Biochemist: Which surface does this minibinder cover on its target, the ArnR1-like winged helix-turn-helix domain-containing protein from Candidatus Methanodesulfokores washburnensis?

The target sequence: MPERGGRYLEMLFRVLKIISDNNGKSTLVVLSYIKDYYGDEHICRAILRFFERKGLIKKERDSRKIKIYITDRARWILNNNHNGSDKPVWVRDVLNLTKGLAGAVTFARHKRKIQRKIAKEKPRIMARLLKKKAG

The starting binder, where all replacements are made: SFDLSKLKREVKKLSLDEAIEKVIEFGDEALKEAEKAKKKGDPEGNLKYLMIAQAATEIYEEKRDKVYEEEDEEED

In silico complex, binder last:
Amino acid sequence: MPERGGRYLEMLFRVLKIISDNNGKSTLVVLSYIKDYYGDEHICRAILRFFERKGLIKKERDSRKIKIYITDRARWILNNNHNGSDKPVWVRDVLNLTKGLAGAVTFARHKRKIQRKIAKEKPRIMARLLKKKAG
Amino acid sequence: SFDLSKLKREVKKLSLDEAIEKVIEFGDEALKEAEKAKKKGDPEGNLKYLMIAQAATEIYEEKRDKVYEEEDEEED
Repeated sequence: MPERGGRYLEMLFRVLKIISDNNGKSTLVVLSYIKDYYGDEHICRAILRFFERKGLIKKERDSRKIKIYITDRARWILNNNHNGSDKPVWVRDVLNLTKGLAGAVTFARHKRKIQRKIAKEKPRIMARLLKKKAG
Repeated sequence: SFDLSKLKREVKKLSLDEAIEKVIEFGDEALKEAEKAKKKGDPEGNLKYLMIAQAATEIYEEKRDKVYEEEDEEED
């Protein structure tokens, strides 16, 4: 079996650790640190939404900005992620994130494909239509 | 038939993850029709369906932009 879950799990622990080390910072500040590892804003934001959905972070408004806080559940996971050969109980929930991350990559490729086809065909089609009018 | 207004309404009710799947499915169907039009020698139909596929990506991006604004900072 491929160990794709192992790489994503390590990535998620690293990101969760970054959030923990920056507890109470704004979304933009947290994103800046996470981007050092991934470089893609859409993937980074997908990870943050996943963590919030699973109760690993909370977002709280401080009059001007939304701040990100780690939860007790996430602290437990960070402190107990070395349980020998057994995967943590939340691993199955984390693997559902792969759909969101794959989706962001797939959408970018889909959009690029469409843009390439338009760029190739539109000038030819418009030139043909203009010649029809002139003739 | 490709109903962009219906797609926009459906996407509005979905999470970003669900919206991605819906938009890509819609766009892939439009791309298939674009290719059929191209093979039949119908360049106007080809371009029409390509533009429909593009509009579907714009629907998703509009939703995504709004979600990101809500994630970053709220100004009332």

Structural biologist: Mainly a long helical face near the target's C-terminus, where Phe107, Ile114, Ile118 and Ile125 lie among charged side chains. The binder's second and third helices rest there, while its acidic tail reaches toward target Arg45 and Arg49. Every structure and every effect of a sequence change here is predicted rather than measured.

Biochemist: What happens in the first round, with p.Leu50Phe, p.Met51Tyr, p.Ala53Ile and p.Glu70Trp?

Structural biologist: Computed binding falls sharply, and no reliable arrangement emerges. In the starting design, our baseline, third-helix Leu50 lies against target Lys117, Ile118 and Glu121, and Ala53 against Ile114; Met51 and Glu70 are peripheral. Added bulk may crowd the interface, but no single replacement can be blamed.

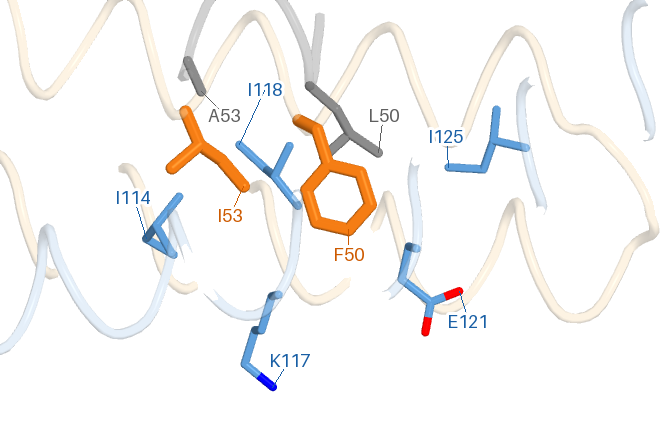
Binder p.Leu50Phe and p.Ala53Ile near target Ile114 and Ile118, with old side chains gray, new ones orange and target residues blue. Here and below, any dashes link polar atoms that lie close in one sampled model; the discussion ignores those that don't recur across predictions.

Biochemist: And p.Pro43Ala with p.Asp72Asn?

Structural biologist: They are predicted to be harmless, without improving on the baseline. Ala43 meets target Ile125 as proline does. At the third helix's far end, Asn72 trades aspartate's salt bridge to target Arg45 for a hydrogen bond, so that charge seems dispensable.

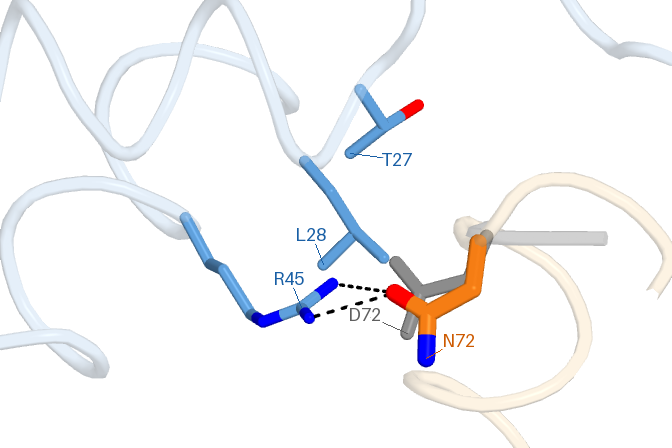
Binder p.Asp72Asn beside target Thr27, Leu28 and Arg45.

Biochemist: What about p.Ile24Leu and p.Pro43Glu?

Structural biologist: Computed binding hardly moves, so the baseline stays. Second-helix Leu24 covers target Thr106, Phe107 and His110 like its isomer. Glu43 gains salt bridges to target Arg124 and Arg128, but binder Asp28 loses its bridge to target Lys113, possibly offsetting them.

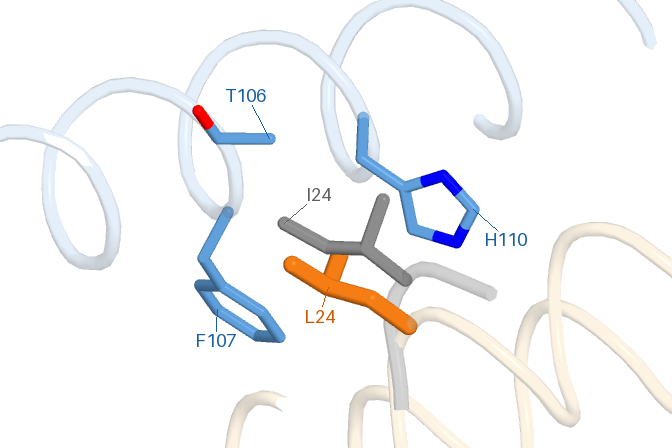
Binder p.Ile24Leu with target Thr106, Phe107 and His110.

Biochemist: Next come p.Asn46His, p.Gln54Tyr, p.Tyr60Phe and p.Glu73Gly.

Structural biologist: These are predicted to stabilize the complex, and all four enter the baseline. His46 settles against target Glu121 and Ile125, which asparagine only grazes. Tyr54 extends glutamine's contact with target Ile118 to Ile114 and Gln115. Phe60 stays on target Phe107, while Gly73 gives up packing against target Lys65. Rings covering more nonpolar surface could explain the gain, though none is tested alone.

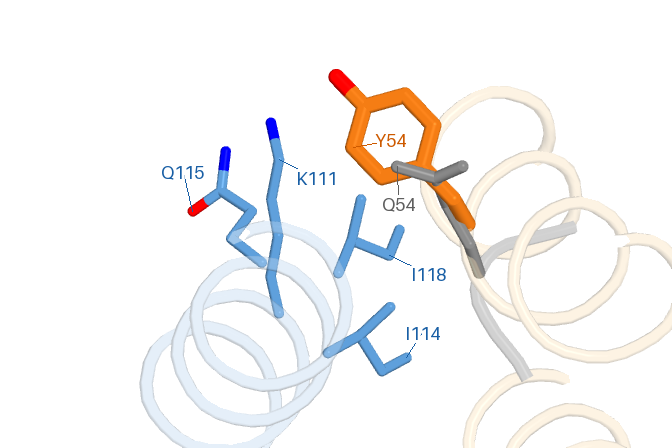
Binder p.Gln54Tyr among target Lys111, Ile114, Gln115 and Ile118.

Biochemist: How do p.Ala53Tyr and p.Glu70Tyr fare?

Structural biologist: They are predicted to be very harmful and are dropped. The binder cannot be placed with confidence. Glu70 merely brushes target Ile66, whereas Ala53 sits directly against target Ile114, making a ring at 53 the likelier problem.

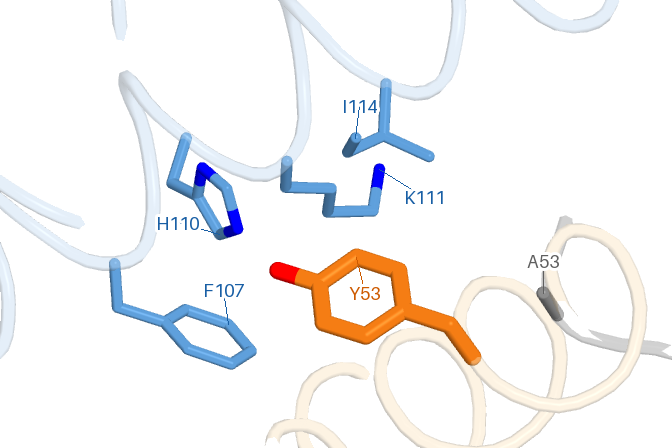
Binder p.Ala53Tyr near target Phe107, His110, Lys111 and Ile114.

Biochemist: And p.His46Phe with p.Leu47Val?

Structural biologist: Computed binding goes down, so neither is kept. Phe46 retains target Glu121 but loses Ile125. Val47 keeps target Ile125 and exchanges Lys122 for Glu121, Met126 and Leu129. Binder Pro43 and Glu44 leave target Leu129, and binder Lys38 loses its bridge to target Glu121, suggesting that local gains disturb the neighbours.

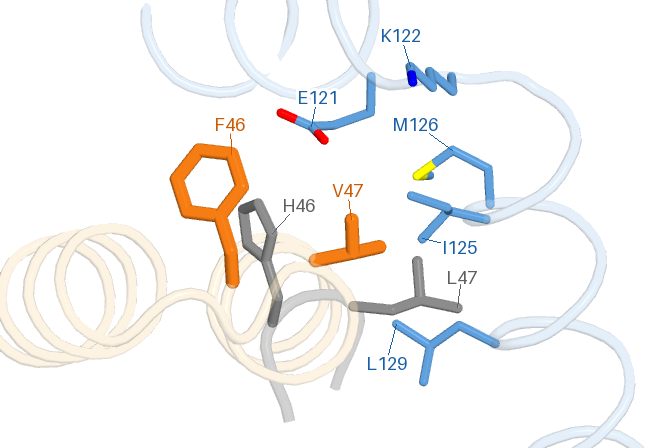
Binder p.Leu47Val and p.His46Phe around target Glu121, Ile125 and Leu129.

Biochemist: What do p.Ala53Leu and p.Glu75Leu do?

Structural biologist: They are predicted to destabilize the complex severely, and the baseline stands. Leu53 still reaches target Ile114, but binder Leu31 no longer does, and binder Asp28 parts from target Lys113. The longer side chain may lever the second helix away. In the tail, Leu75 loses glutamate's contact with target Arg64.

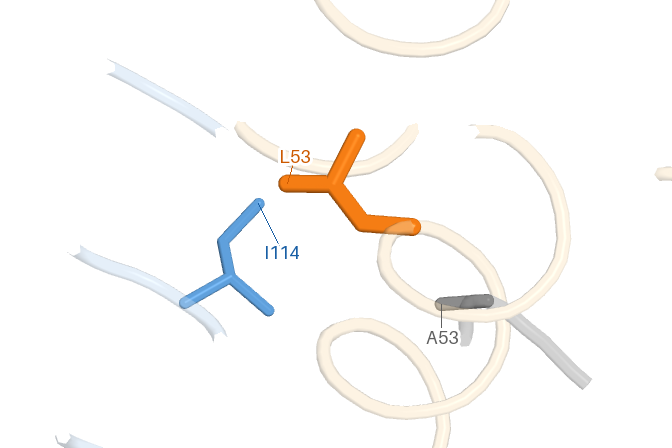
Binder p.Ala53Leu beside target Ile114.

Biochemist: Then p.Asp28Glu and p.Thr57Asp?

Structural biologist: The pair is predicted to be very harmful and is discarded, with no trustworthy placement. Glu28 preserves the charge that pairs with target Lys113. Thr57, however, lies against target Phe107 and Lys111, and burying a carboxylate beside that aromatic ring is plausibly costly.

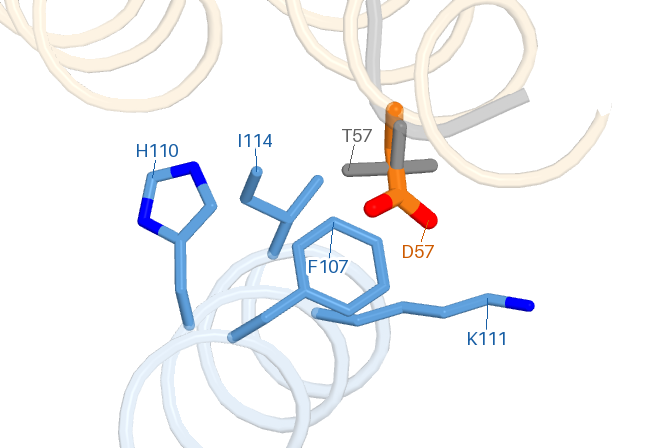
Binder p.Thr57Asp, overlaid on the earlier pose, near target Phe107 and Lys111.

Biochemist: How about p.Ala53Leu with p.Tyr54Phe?

Structural biologist: Computed binding drops steeply, so we keep the baseline. Leu53 stays on target Ile114, but Phe54 loses tyrosine's contacts with target Ile114 and Ile118, keeping Gln115 and adding Lys111. Binder Ile24 leaves target His110. Since Leu53 accompanies another large loss, the missing hydroxyl need not be responsible.

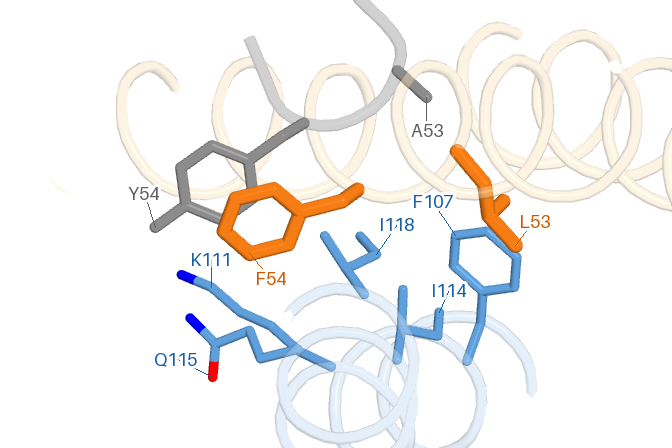
Binder p.Tyr54Phe and p.Ala53Leu near target Lys111, Ile114, Gln115 and Ile118.

Biochemist: And p.Tyr68Arg with p.Gly73Tyr?

Structural biologist: These are predicted to be harmful and are left behind. Late in the third helix, Arg68 forfeits tyrosine's hydrogen bond to target His42. It pairs with target Glu41 but sits near Arg45, which may repel it. Tyr73 adds packing on target Arg61 and Ile66 without rescuing the pair.

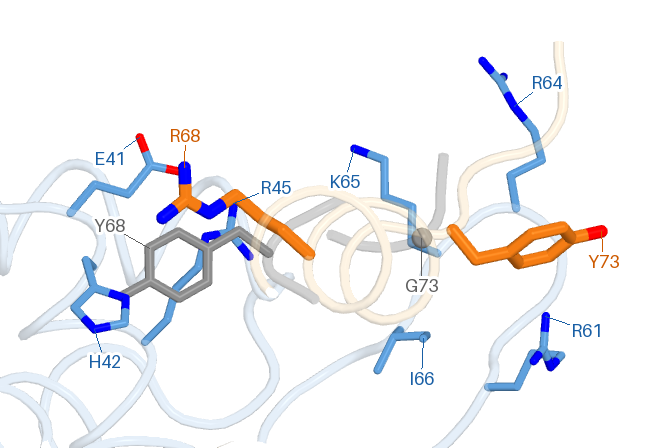
Binder p.Tyr68Arg and p.Gly73Tyr with target Glu41, His42, Arg45, Arg61 and Ile66.

Biochemist: What follows from p.Ala53Val and p.Glu75Phe?

Structural biologist: A large fall in computed binding, so neither stays. Val53 keeps target Ile114 and Phe75 keeps target Arg64, yet binder Asp28 and Lys38 both lose their salt bridges. Even valine may be too bulky at 53.

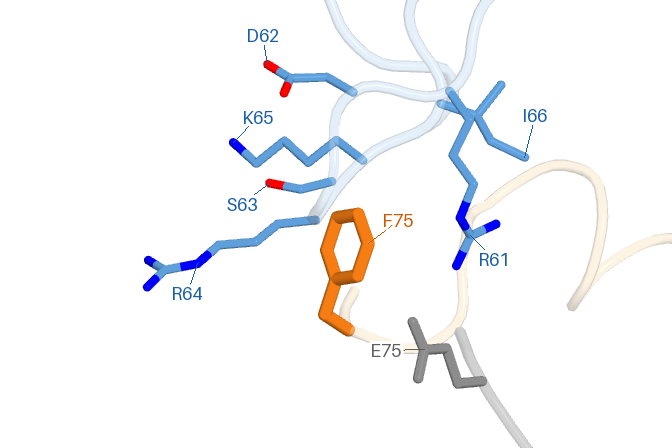
Binder p.Glu75Phe near target Arg61, Arg64 and Lys65, with the old binder overlaid on the new pose.

Biochemist: Consider p.Glu44Trp and p.Thr57Asp.

Structural biologist: They are predicted to destabilize the complex greatly and are rejected. Glu44 normally touches target Leu129, but the variant's position is too uncertain to read contacts. Both Asp57 variants share this result, strengthening the suspicion that charge fits poorly against target Phe107.

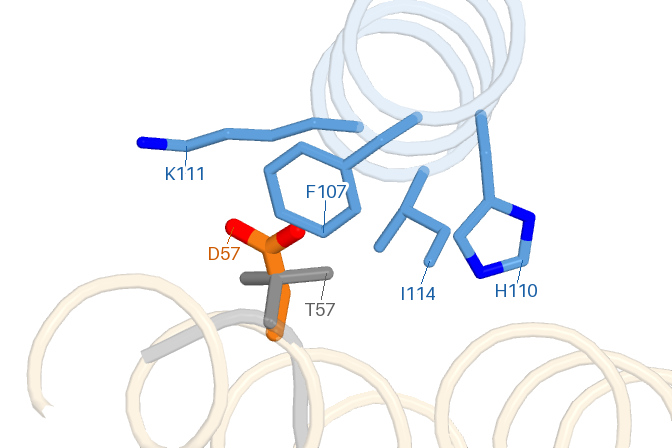
Binder p.Thr57Asp, superposed on the earlier pose, beside target Phe107, His110 and Ile114.

Biochemist: What of p.Ile20Val with p.Glu35Val?

Structural biologist: They are predicted to be harmless, and the baseline is unchanged. On the second helix, Val20 keeps target Gly103 and adds Phe107. Val35 abandons glutamate's salt bridge to target Lys117, which therefore looks expendable.

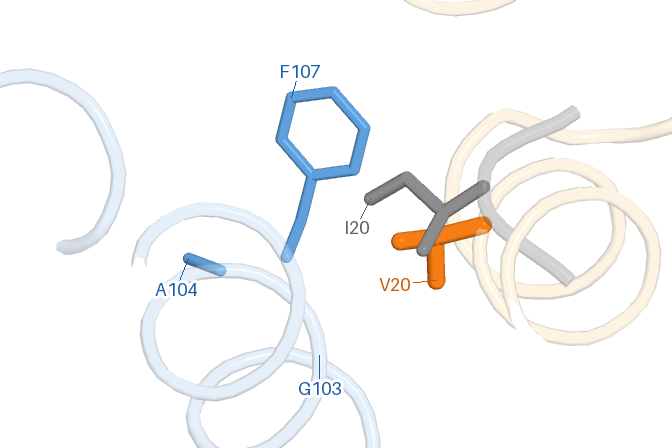
Binder p.Ile20Val with target Gly103, Ala104 and Phe107.

Biochemist: And p.Val23Ile with p.Leu31Asn?

Structural biologist: Computed binding plunges, with no dependable model of the complex, and both are dropped. Leu31 covers target Ile114, a nonpolar partner that asparagine probably suits badly. Val23 only skims target Phe107 and His110, though enlarging it could contribute.

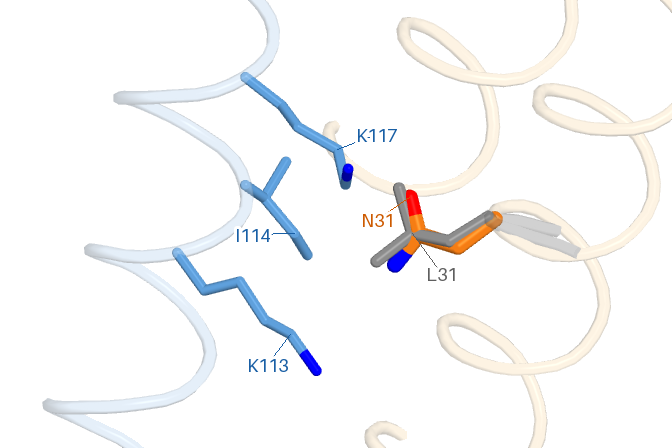
Binder p.Leu31Asn, placed on the earlier pose, near target Lys113, Ile114 and Lys117.

Biochemist: Now p.Val23His, p.Asp28Leu, p.Glu35Gln and p.Gly73Gln.

Structural biologist: The set is predicted to be very harmful and is not adopted. His23 gains packing on target Phe107 and Gln73 stays peripheral, but Leu28 and Gln35 lose the bridges to target Lys113 and Lys117. Given the tolerated Val35, suspicion falls more on 28 or 23.

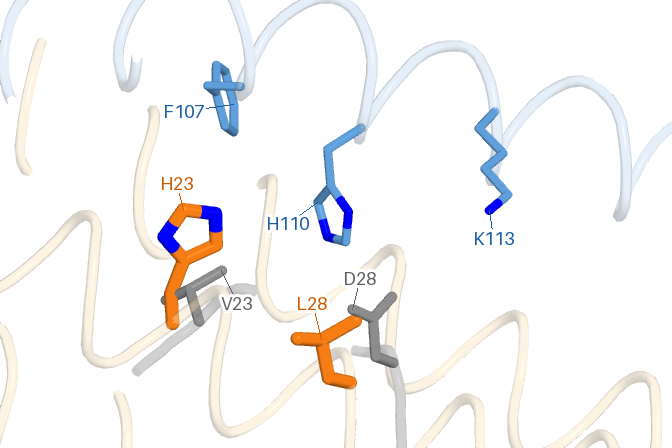
Binder p.Val23His and p.Asp28Leu with target Phe107, His110 and Lys113.

Biochemist: How do p.Ile20Leu and p.Glu35Asp compare?

Structural biologist: Computed binding is about level, so the baseline holds. Leu20 touches target Gly103 and Phe107, while the shorter Asp35 scarcely reaches target Lys117. Both positions again appear tolerant.

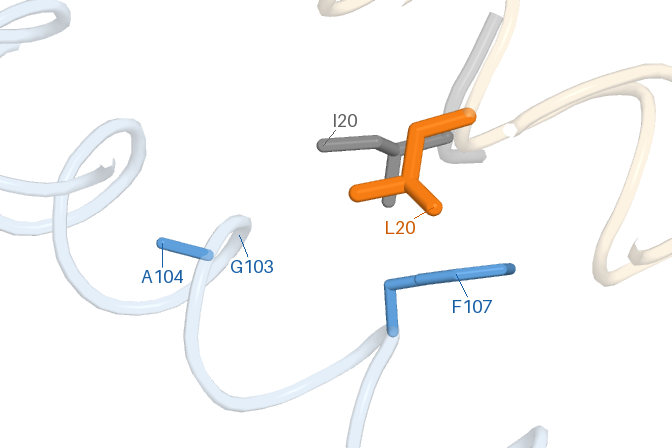
Binder p.Ile20Leu beside target Gly103, Ala104 and Phe107.

Biochemist: What about p.Glu69Ala with p.Asp72Asn?

Structural biologist: Computed binding goes up, and both join the baseline. Position 69 has no steady partner before or after. The binder shifts: Asn72 leaves target Leu28 and Arg45 to graze Arg53, binder Tyr68 leaves target His42, and binder Asp17 gains a bridge to target Lys99. Shedding two negative charges may permit better seating, but the replaced residues' contacts don't explain the gain.

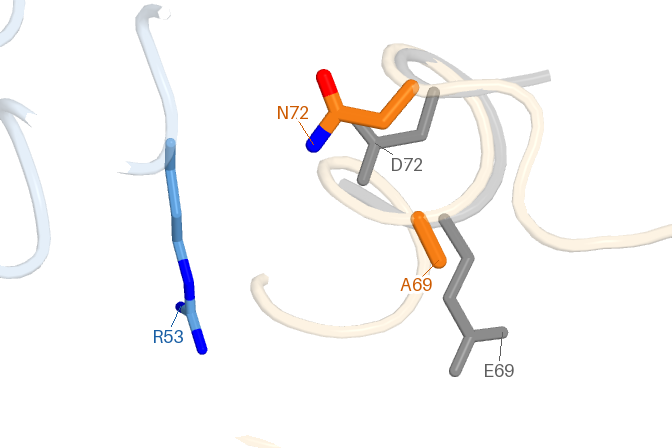
Binder p.Asp72Asn and p.Glu69Ala with target Arg53, the old binder overlaid on the new pose.

Biochemist: And p.Ile20Arg with p.Glu25Lys?

Structural biologist: They are predicted to be helpful and are carried forward. Arg20 retains isoleucine's contacts with target Gly103 and Phe107 and adds a hydrogen bond to the Gly103 backbone, which glycine leaves accessible. That is a plausible cause, although Lys25, with no steady contact before or after, could act through overall charge.

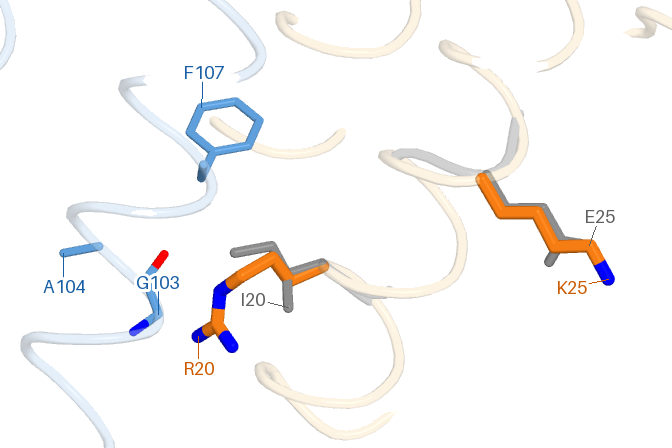
Binder p.Ile20Arg and p.Glu25Lys, with target Gly103, Ala104 and Phe107.

Biochemist: What happens with p.Lys38Tyr and p.Ala53Leu?

Structural biologist: They are predicted to destabilize the complex badly, leaving the baseline in place. Tyr38 loses lysine's bridge to target Glu121. Leu53 still touches target Ile114, but the binder sits differently, again consistent with crowding.

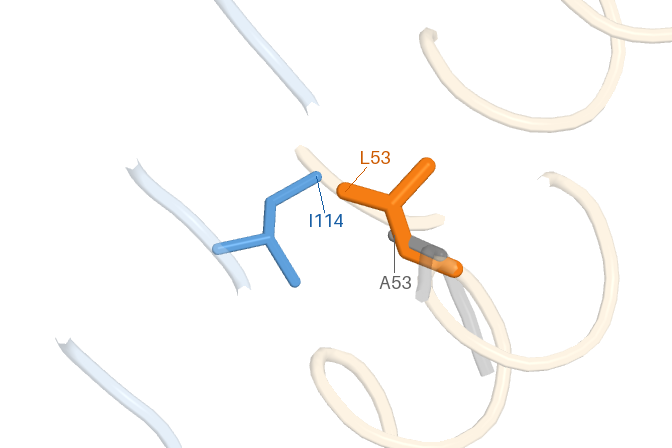
Binder p.Ala53Leu by target Ile114, with the old binder overlaid on the new pose.

Biochemist: Which design is best overall?

Structural biologist: The one combining p.Ile20Arg, p.Glu25Lys, p.Asn46His, p.Gln54Tyr, p.Tyr60Phe, p.Glu69Ala, p.Asp72Asn and p.Glu73Gly. Its computed binding is far above the start's, with a confidently modelled interface.

Its sequence: SFDLSKLKREVKKLSLDEAREKVIKFGDEALKEAEKAKKKGDPEGHLKYLMIAYAATEIFEEKRDKVYAEENGEED

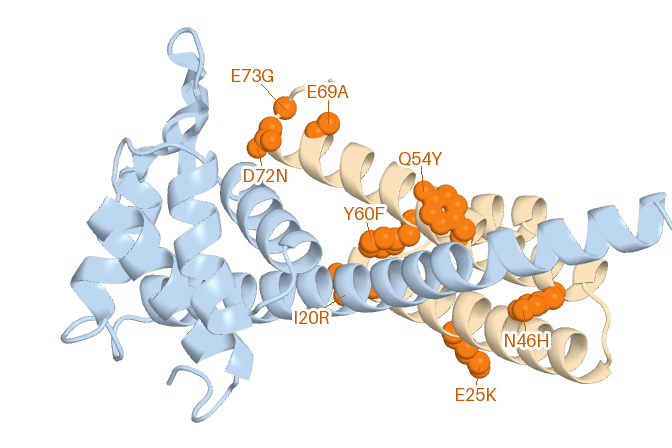
The final complex, target pale blue and binder pale orange, with side chains that differ from the start as orange spheres.

Biochemist: So what does this target want from a binder?

Structural biologist: The predictions favor a close, largely nonpolar fit along its long helix. Binder Leu31, Ala53, Leu50 and Tyr54 cover target Ile114 and Ile118. Binder Thr57 and Phe60 meet target Phe107, as does Arg20, which also reaches the target backbone. Binder His46 and Leu47 cover target Ile125.

Around that core they favor complementary charges: binder Asp17, Asp28, Glu61 and Lys38 opposite target Lys99, Lys113, Lys111 and Glu121, respectively. Binder positions 35 and 43 appear forgiving, and a less acidic C-terminal end accompanies improvement.

They argue against anything larger than alanine at binder position 53, aspartate at 57 and, more tentatively, a polar residue at 31. Every round combines replacements, so these remain inferences, but the most consistent is to keep position 53 small against target Ile114.